A nanobody against a DUF2750 domain-containing protein

The target, a DUF2750 domain-containing protein or one domain of it: MNSYKSIDELITSLSLLDQGEWIYVNLNSWNSYPENTEFYYIPWDYIQNLNDNEIYLDEEDMEMPLVVKELNLRGWMLVSSLTYIAQNKTSGGYDNKWFIDEVNYYREYDTFRT

The starting nanobody: QVQLQESGGGLVQAGGSLRLSCAASGSTSSIIYMGWYRQAPGKQREFVAISDKGMTIYAGSVKGRFTISRDNAKNTVYLQMNSLEPEDTAVYYCNVGVGLRRYWGQGTQVTVSA

The site ran from an acidic loop on the target, Asp18 to Glu21, across strands bearing Trp22, Tyr24, Met62 and Leu78, to a helix carrying Ser80, Thr83 and Tyr84, with Asp110 and Phe112 nearby. The nanobody's CDR2 faced the helix, CDR3 lay by the strands, and CDR1, CDR3 and the framework shared the acidic loop. Residues are numbered sequentially along each chain, without an antibody numbering scheme. Every structure here was predicted, and every verdict on binding was computed from those structures rather than measured.

1. The first candidate had methionine in place of the binder's Tyr33, arginine in place of Lys53 and glutamine in place of Met55. It ranked far below the starting design and could not be placed reliably on the target. Tyr33 had hydrogen-bonded to the backbone of target Gly20, Lys53 had formed a salt bridge with target Asp110, and Met55 had rested against target Ser80, Tyr84 and Phe112. Losing a ring at 33 or adding polarity at 55 may have hurt, but the effects could not be separated.

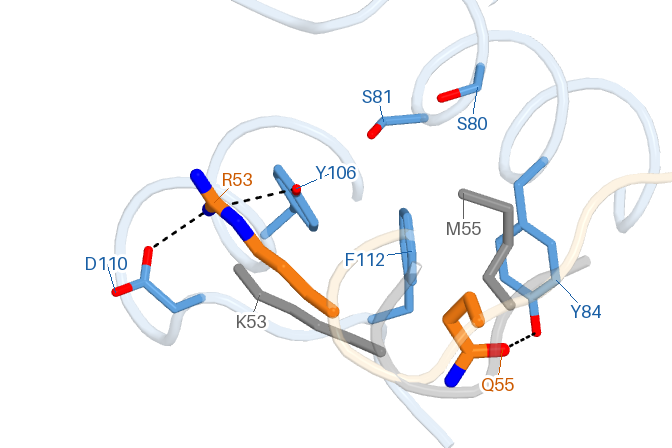
Glutamine for Met55 and arginine for Lys53 near target Tyr84, Asp110 and Phe112, with old side chains gray, new ones orange and target residues blue. In every panel, a dashed line is a polar contact in that particular model; the text follows the consensus of the predictions, so the two can differ.

2. With leucine in place of Ile57, in CDR2, predicted binding was stronger. Isoleucine had touched target Thr83 and Tyr84, whereas leucine met Gln19, Ser80 and Thr83, and the binder's Ile50 gave up its own contact with Gln19. Leucine branches farther from the backbone, which probably suited the space between the target's loop and helix. This became the current lead.

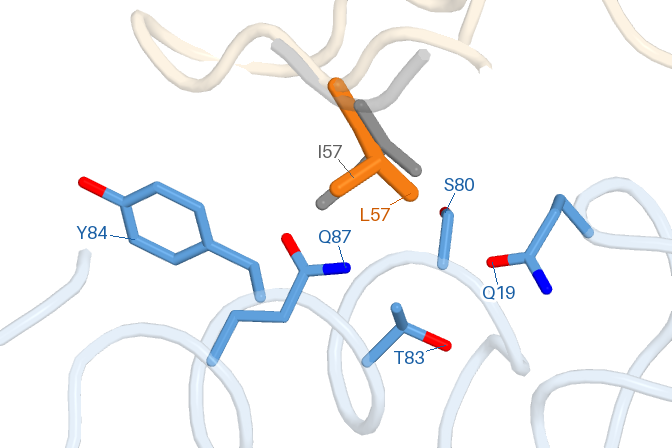
Leucine for Ile57, with target Gln19, Ser80, Thr83 and Tyr84.

3. Next came aspartate in place of Tyr33, asparagine in place of Lys53 and alanine in place of Met55. The candidate scored far below the current lead, with no trustworthy bound arrangement. Together the replacements removed the ring beside target Gly20, the charge paired with Asp110 and most of the side chain against Tyr84 and Phe112. Any of these losses could have mattered.

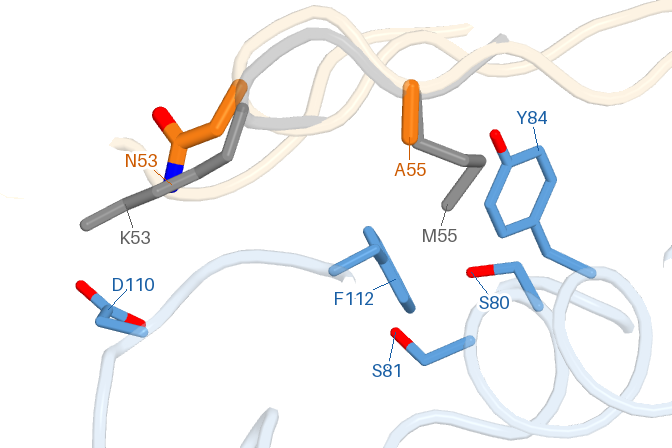
Alanine for Met55 and asparagine for Lys53, overlaid on the earlier design's pose, near target Tyr84, Asp110 and Phe112.

4. Lysine in place of Leu57, isoleucine in place of Leu100 and serine in place of Arg102 made a much poorer predicted binder. Its position on the target was uncertain, so only the former contacts offered clues. Leu57 had met the target's helix, Leu100 had lain against Trp22, Tyr24 and Met62, and Arg102 had formed salt bridges with Asp18 and Glu21. Serine could not supply that charge, though it was only one suspect.

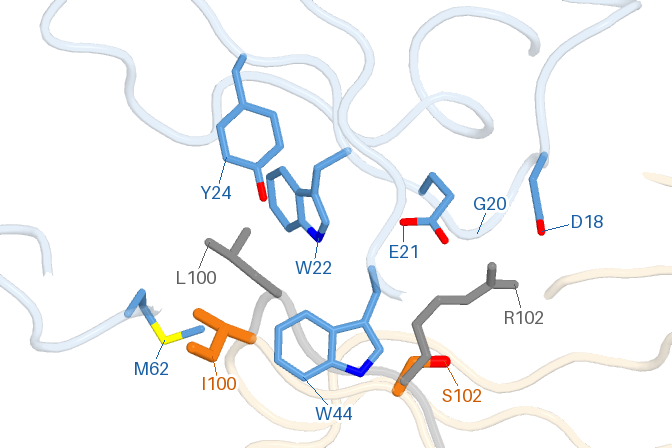
Isoleucine for Leu100 and serine for Arg102, overlaid on the earlier design's pose, with target Asp18, Glu21, Trp22 and Tyr24.

5. This candidate carried threonine in place of Ile50, leucine in place of Met55 and lysine in place of Arg102. It ranked much lower, and the prediction settled on no dependable complex. Ile50 and Met55 had both touched target Ser80, while Arg102 had engaged the acidic loop. Lysine kept the charge but lacked arginine's broad hydrogen-bonding group, a possible cost that could not be distinguished from the CDR2 changes.

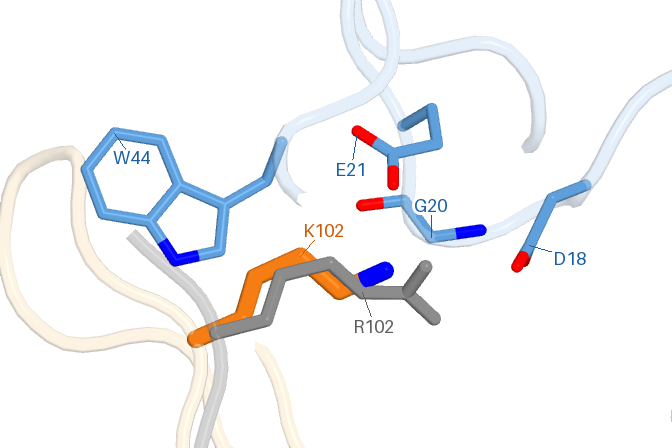
Lysine for Arg102, overlaid on the earlier design's pose, beside target Asp18, Gly20, Glu21 and Trp44.

6. Phenylalanine in place of Arg102, on its own, made predicted binding far weaker and left the docking unresolved. Arginine had paired with target Asp18 and Glu21 and hydrogen-bonded to the Gly20 backbone. A nonpolar ring could do neither, which suggested that these polar interactions helped anchor CDR3.

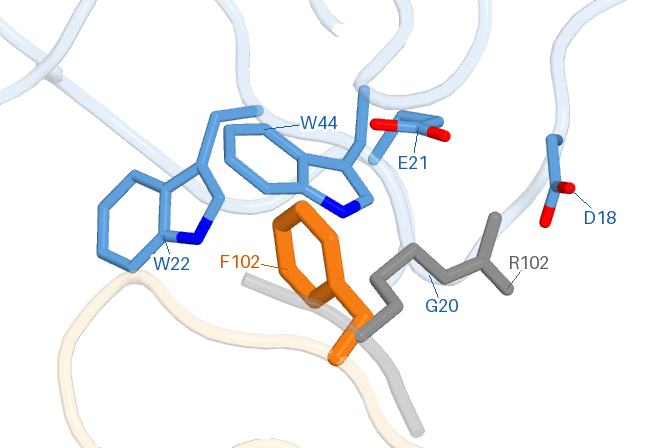
Phenylalanine for Arg102, overlaid on the earlier design's pose, with target Asp18, Gly20, Glu21 and Trp44.

7. Threonine in place of Ile32, leucine in place of Asp52 and valine in place of Leu57 together scored far below the current lead. Positions 32 and 52 had only grazed the target, and now Thr32 met its Leu78 and Leu52 met its Ser81 and Phe112. Val57, however, traded target Gln19 and Ser80 for Tyr84, much as the original isoleucine had sat. The binder's Met55, Leu100 and Arg102 also lost some packing, so the new contacts apparently came at a wider cost.

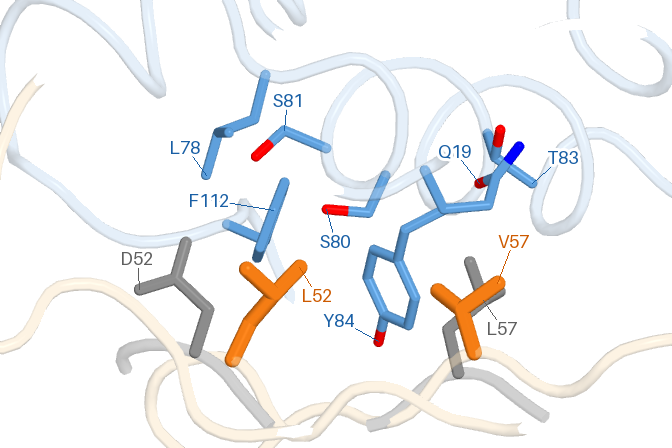
Valine for Leu57 and leucine for Asp52, near target Ser81, Thr83, Tyr84 and Phe112.

8. The next candidate had valine in place of Ile50, valine in place of Leu100 and asparagine in place of Arg101, and it ranked far lower. Val50 scarcely reached target Ser80, but Val100 still met Trp22, Tyr24 and Met62, and Asn101 still met Trp44. Such modest contact changes did not explain so large a fall.

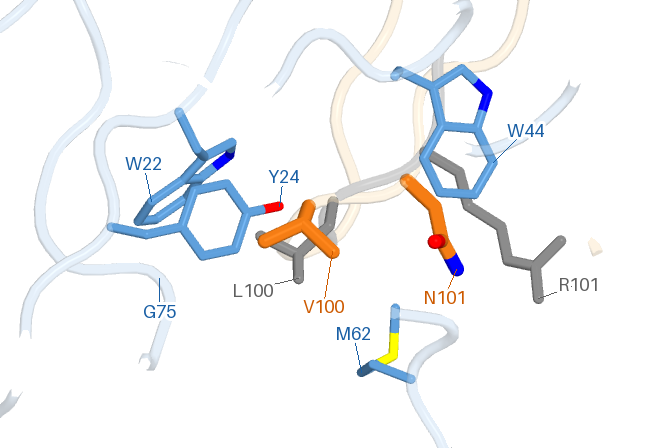
Valine for Leu100 and asparagine for Arg101, with target Trp22, Tyr24, Trp44 and Met62.

9. Predicted binding was much weaker with threonine in place of Leu57. The shorter, more polar side chain only brushed target Gln19, Ser80 and Thr83, and a new hydrogen bond from the binder's Asp52 to target Ser81 did not compensate. Position 57 seemed to need leucine's reach and nonpolar bulk.

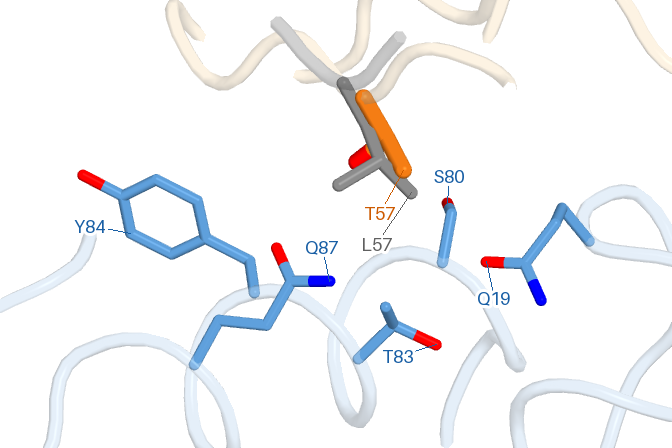
Threonine for Leu57, facing target Gln19, Ser80 and Thr83.

10. Aspartate in place of Tyr33, this time alone, gave a far poorer predicted binder. It still touched target Leu78 but lost both the packing and the hydrogen bond at Gly20. The binder's Arg102 also lost its salt bridges to target Asp18 and Glu21. Removing the ring and bringing a negative charge near an acidic loop may each have unsettled this region.

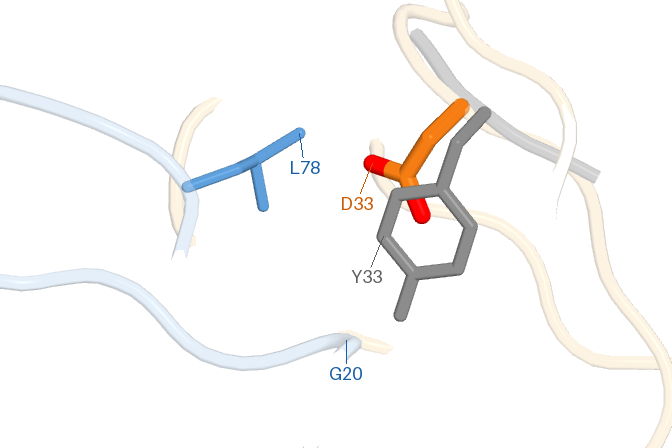
Aspartate for Tyr33, beside target Gly20 and Leu78.

11. With arginine in place of Leu100, in CDR3, the candidate scored above the current lead. Arginine preserved leucine's contacts with target Trp22, Tyr24 and Met62 and added salt bridges to Asp58 and Glu60. Its long stem could apparently cover the hydrophobic patch while its charged tip reached the acids beyond. This candidate became the current lead.

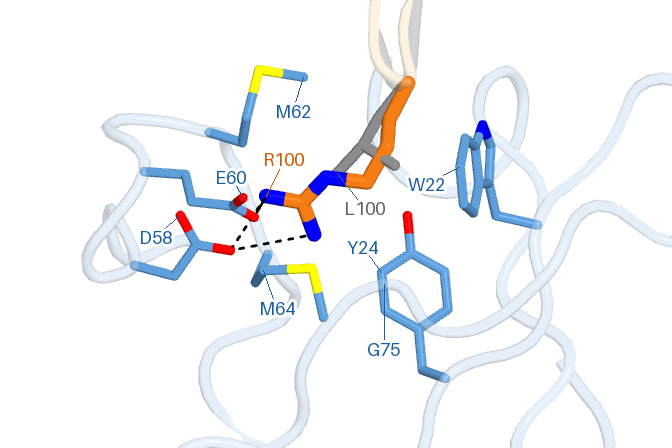
Arginine for Leu100, among target Trp22, Tyr24, Asp58, Glu60 and Met62.

12. Valine in place of Ile32, serine in place of Gly54 and phenylalanine in place of Met55 ranked higher as a group. Val32 remained marginal to the interface, and Ser54 met target Thr111 where glycine had made no consistent contact. Phe55 kept methionine's partners on the target, Ser80, Tyr84 and Phe112, and added Ser81 and Tyr106, although the binder's Lys53 lost its packing against Asp110. A ring among aromatic neighbours was a plausible benefit, but this candidate did not isolate it. All three replacements were carried forward in the current lead.

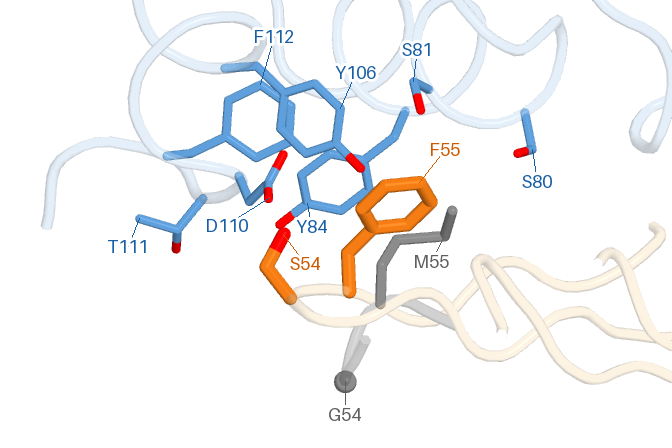
Phenylalanine for Met55 and serine for Gly54, with target Tyr84, Tyr106, Thr111 and Phe112.

13. Methionine in place of Ser54 weakened predicted binding. It reached target Phe112 as well as Thr111, but the binder's neighbouring Phe55 lost contact with target Tyr106. The larger side chain may have nudged that ring out of its preferred position.

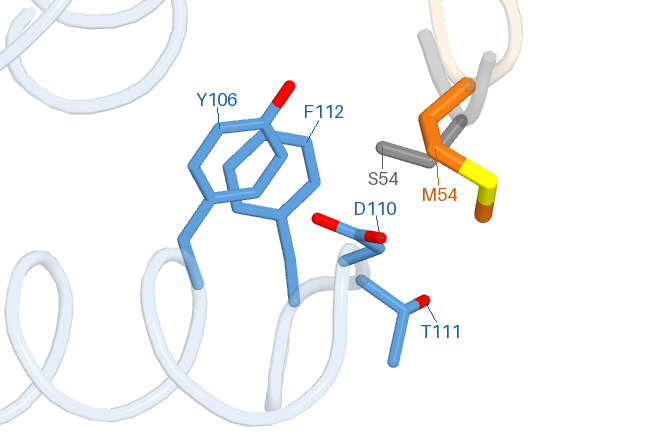
Methionine for Ser54, near target Tyr106, Thr111 and Phe112.

14. A candidate with leucine in place of Phe55 ranked lower than the current lead. Leucine retained target Ser81, Tyr84 and Phe112 but missed Ser80 and Tyr106, and the binder's Asp52 lost its hydrogen bond to Tyr106. New contacts from Ser54, including a hydrogen bond to the target's Asp110 backbone, did not make up the difference. This supported the idea that the broad ring filled the aromatic pocket better.

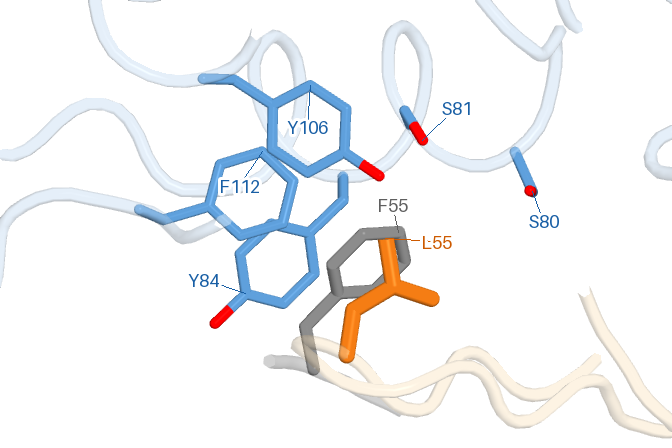
Leucine for Phe55, among target Ser80, Ser81, Tyr84, Tyr106 and Phe112.

15. Phenylalanine in place of Gly99 left predicted binding about the same. The backbone hydrogen bond to target Trp22 survived, and the ring added contacts with Glu60 and Met62. Why the extra packing brought no gain was unclear, and the current lead kept its glycine.

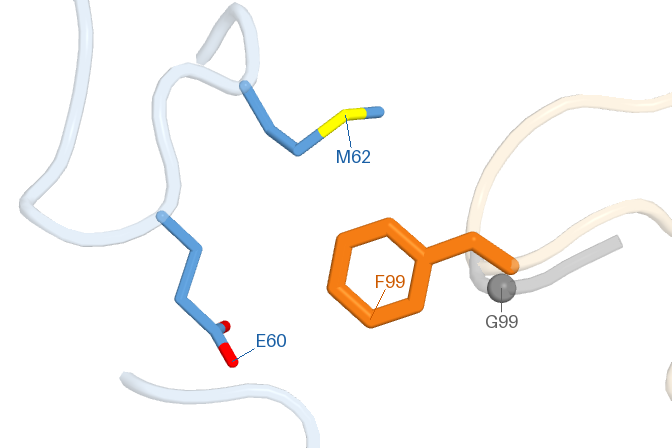
Phenylalanine for Gly99, beside target Glu60 and Met62.

16. With proline in place of Ile50, the candidate scored far lower. Proline touched target Gln19 instead of Ser80, the binder's Tyr33 lost its Gly20 hydrogen bond and Leu78 contact, and Phe55 lost target Tyr106. Proline constrains the backbone and cannot donate a backbone hydrogen bond, so it may have distorted the strand leading into CDR2.

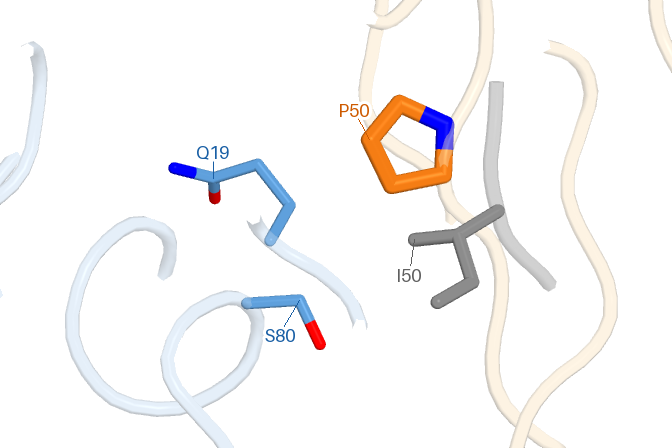
Proline for Ile50, with target Gln19 and Ser80.

17. Phenylalanine in place of Tyr33 ranked about level with the current lead. The hydrogen bond to target Gly20 disappeared, while the ring stayed against Gly20 and Leu78. Set beside the aspartate result, this suggested that the ring mattered more than its hydroxyl. The tyrosine was retained.

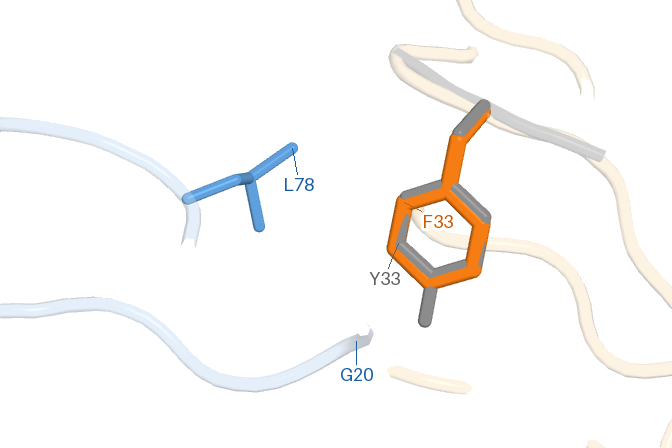
Phenylalanine for Tyr33, against target Gly20 and Leu78.

The best design overall was candidate 12, which differed from the start by Val32, Ser54, Phe55, Leu57 and Arg100. It ranked far above the starting nanobody, and its interface was predicted with confidence.

The final sequence: QVQLQESGGGLVQAGGSLRLSCAASGSTSSIVYMGWYRQAPGKQREFVAISDKSFTLYAGSVKGRFTISRDNAKNTVYLQMNSLEPEDTAVYYCNVGVGRRRYWGQGTQVTVSA

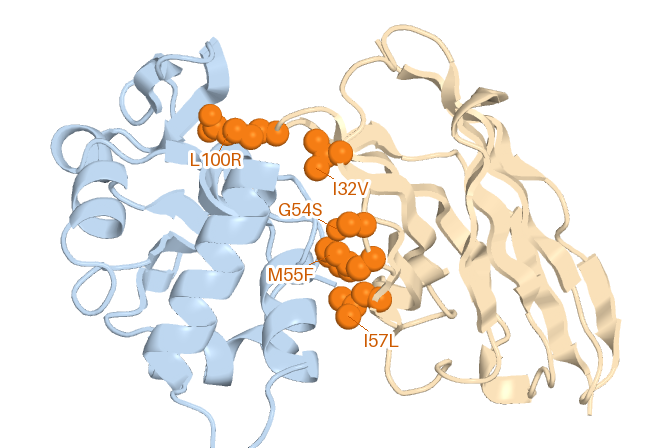
The whole final complex, with the target pale blue, the binder pale orange and the side chains that differ from the start as orange spheres.

Against this target, the predictions favored positive charge at both acidic patches: binder Arg102 for target Asp18 and Glu21, and Arg100 for Asp58 and Glu60, with its stem across Trp22, Tyr24 and Met62. They favored an aromatic ring at binder position 33, against target Gly20 and Leu78, and phenylalanine at 55, among Tyr84, Tyr106 and Phe112. Leucine suited position 57, between the target's loop and helix, and serine suited 54 better than methionine. The framework's Tyr37 and Phe47 also held the acidic loop but were never varied.

The predictions disfavored aspartate at 33, proline at 50, threonine at 57 and phenylalanine at 102. Added bulk at 54 or 99 made more contacts without improving predicted binding, so the better route appeared to be a side chain that extended its reach while leaving its neighbours' key contacts intact.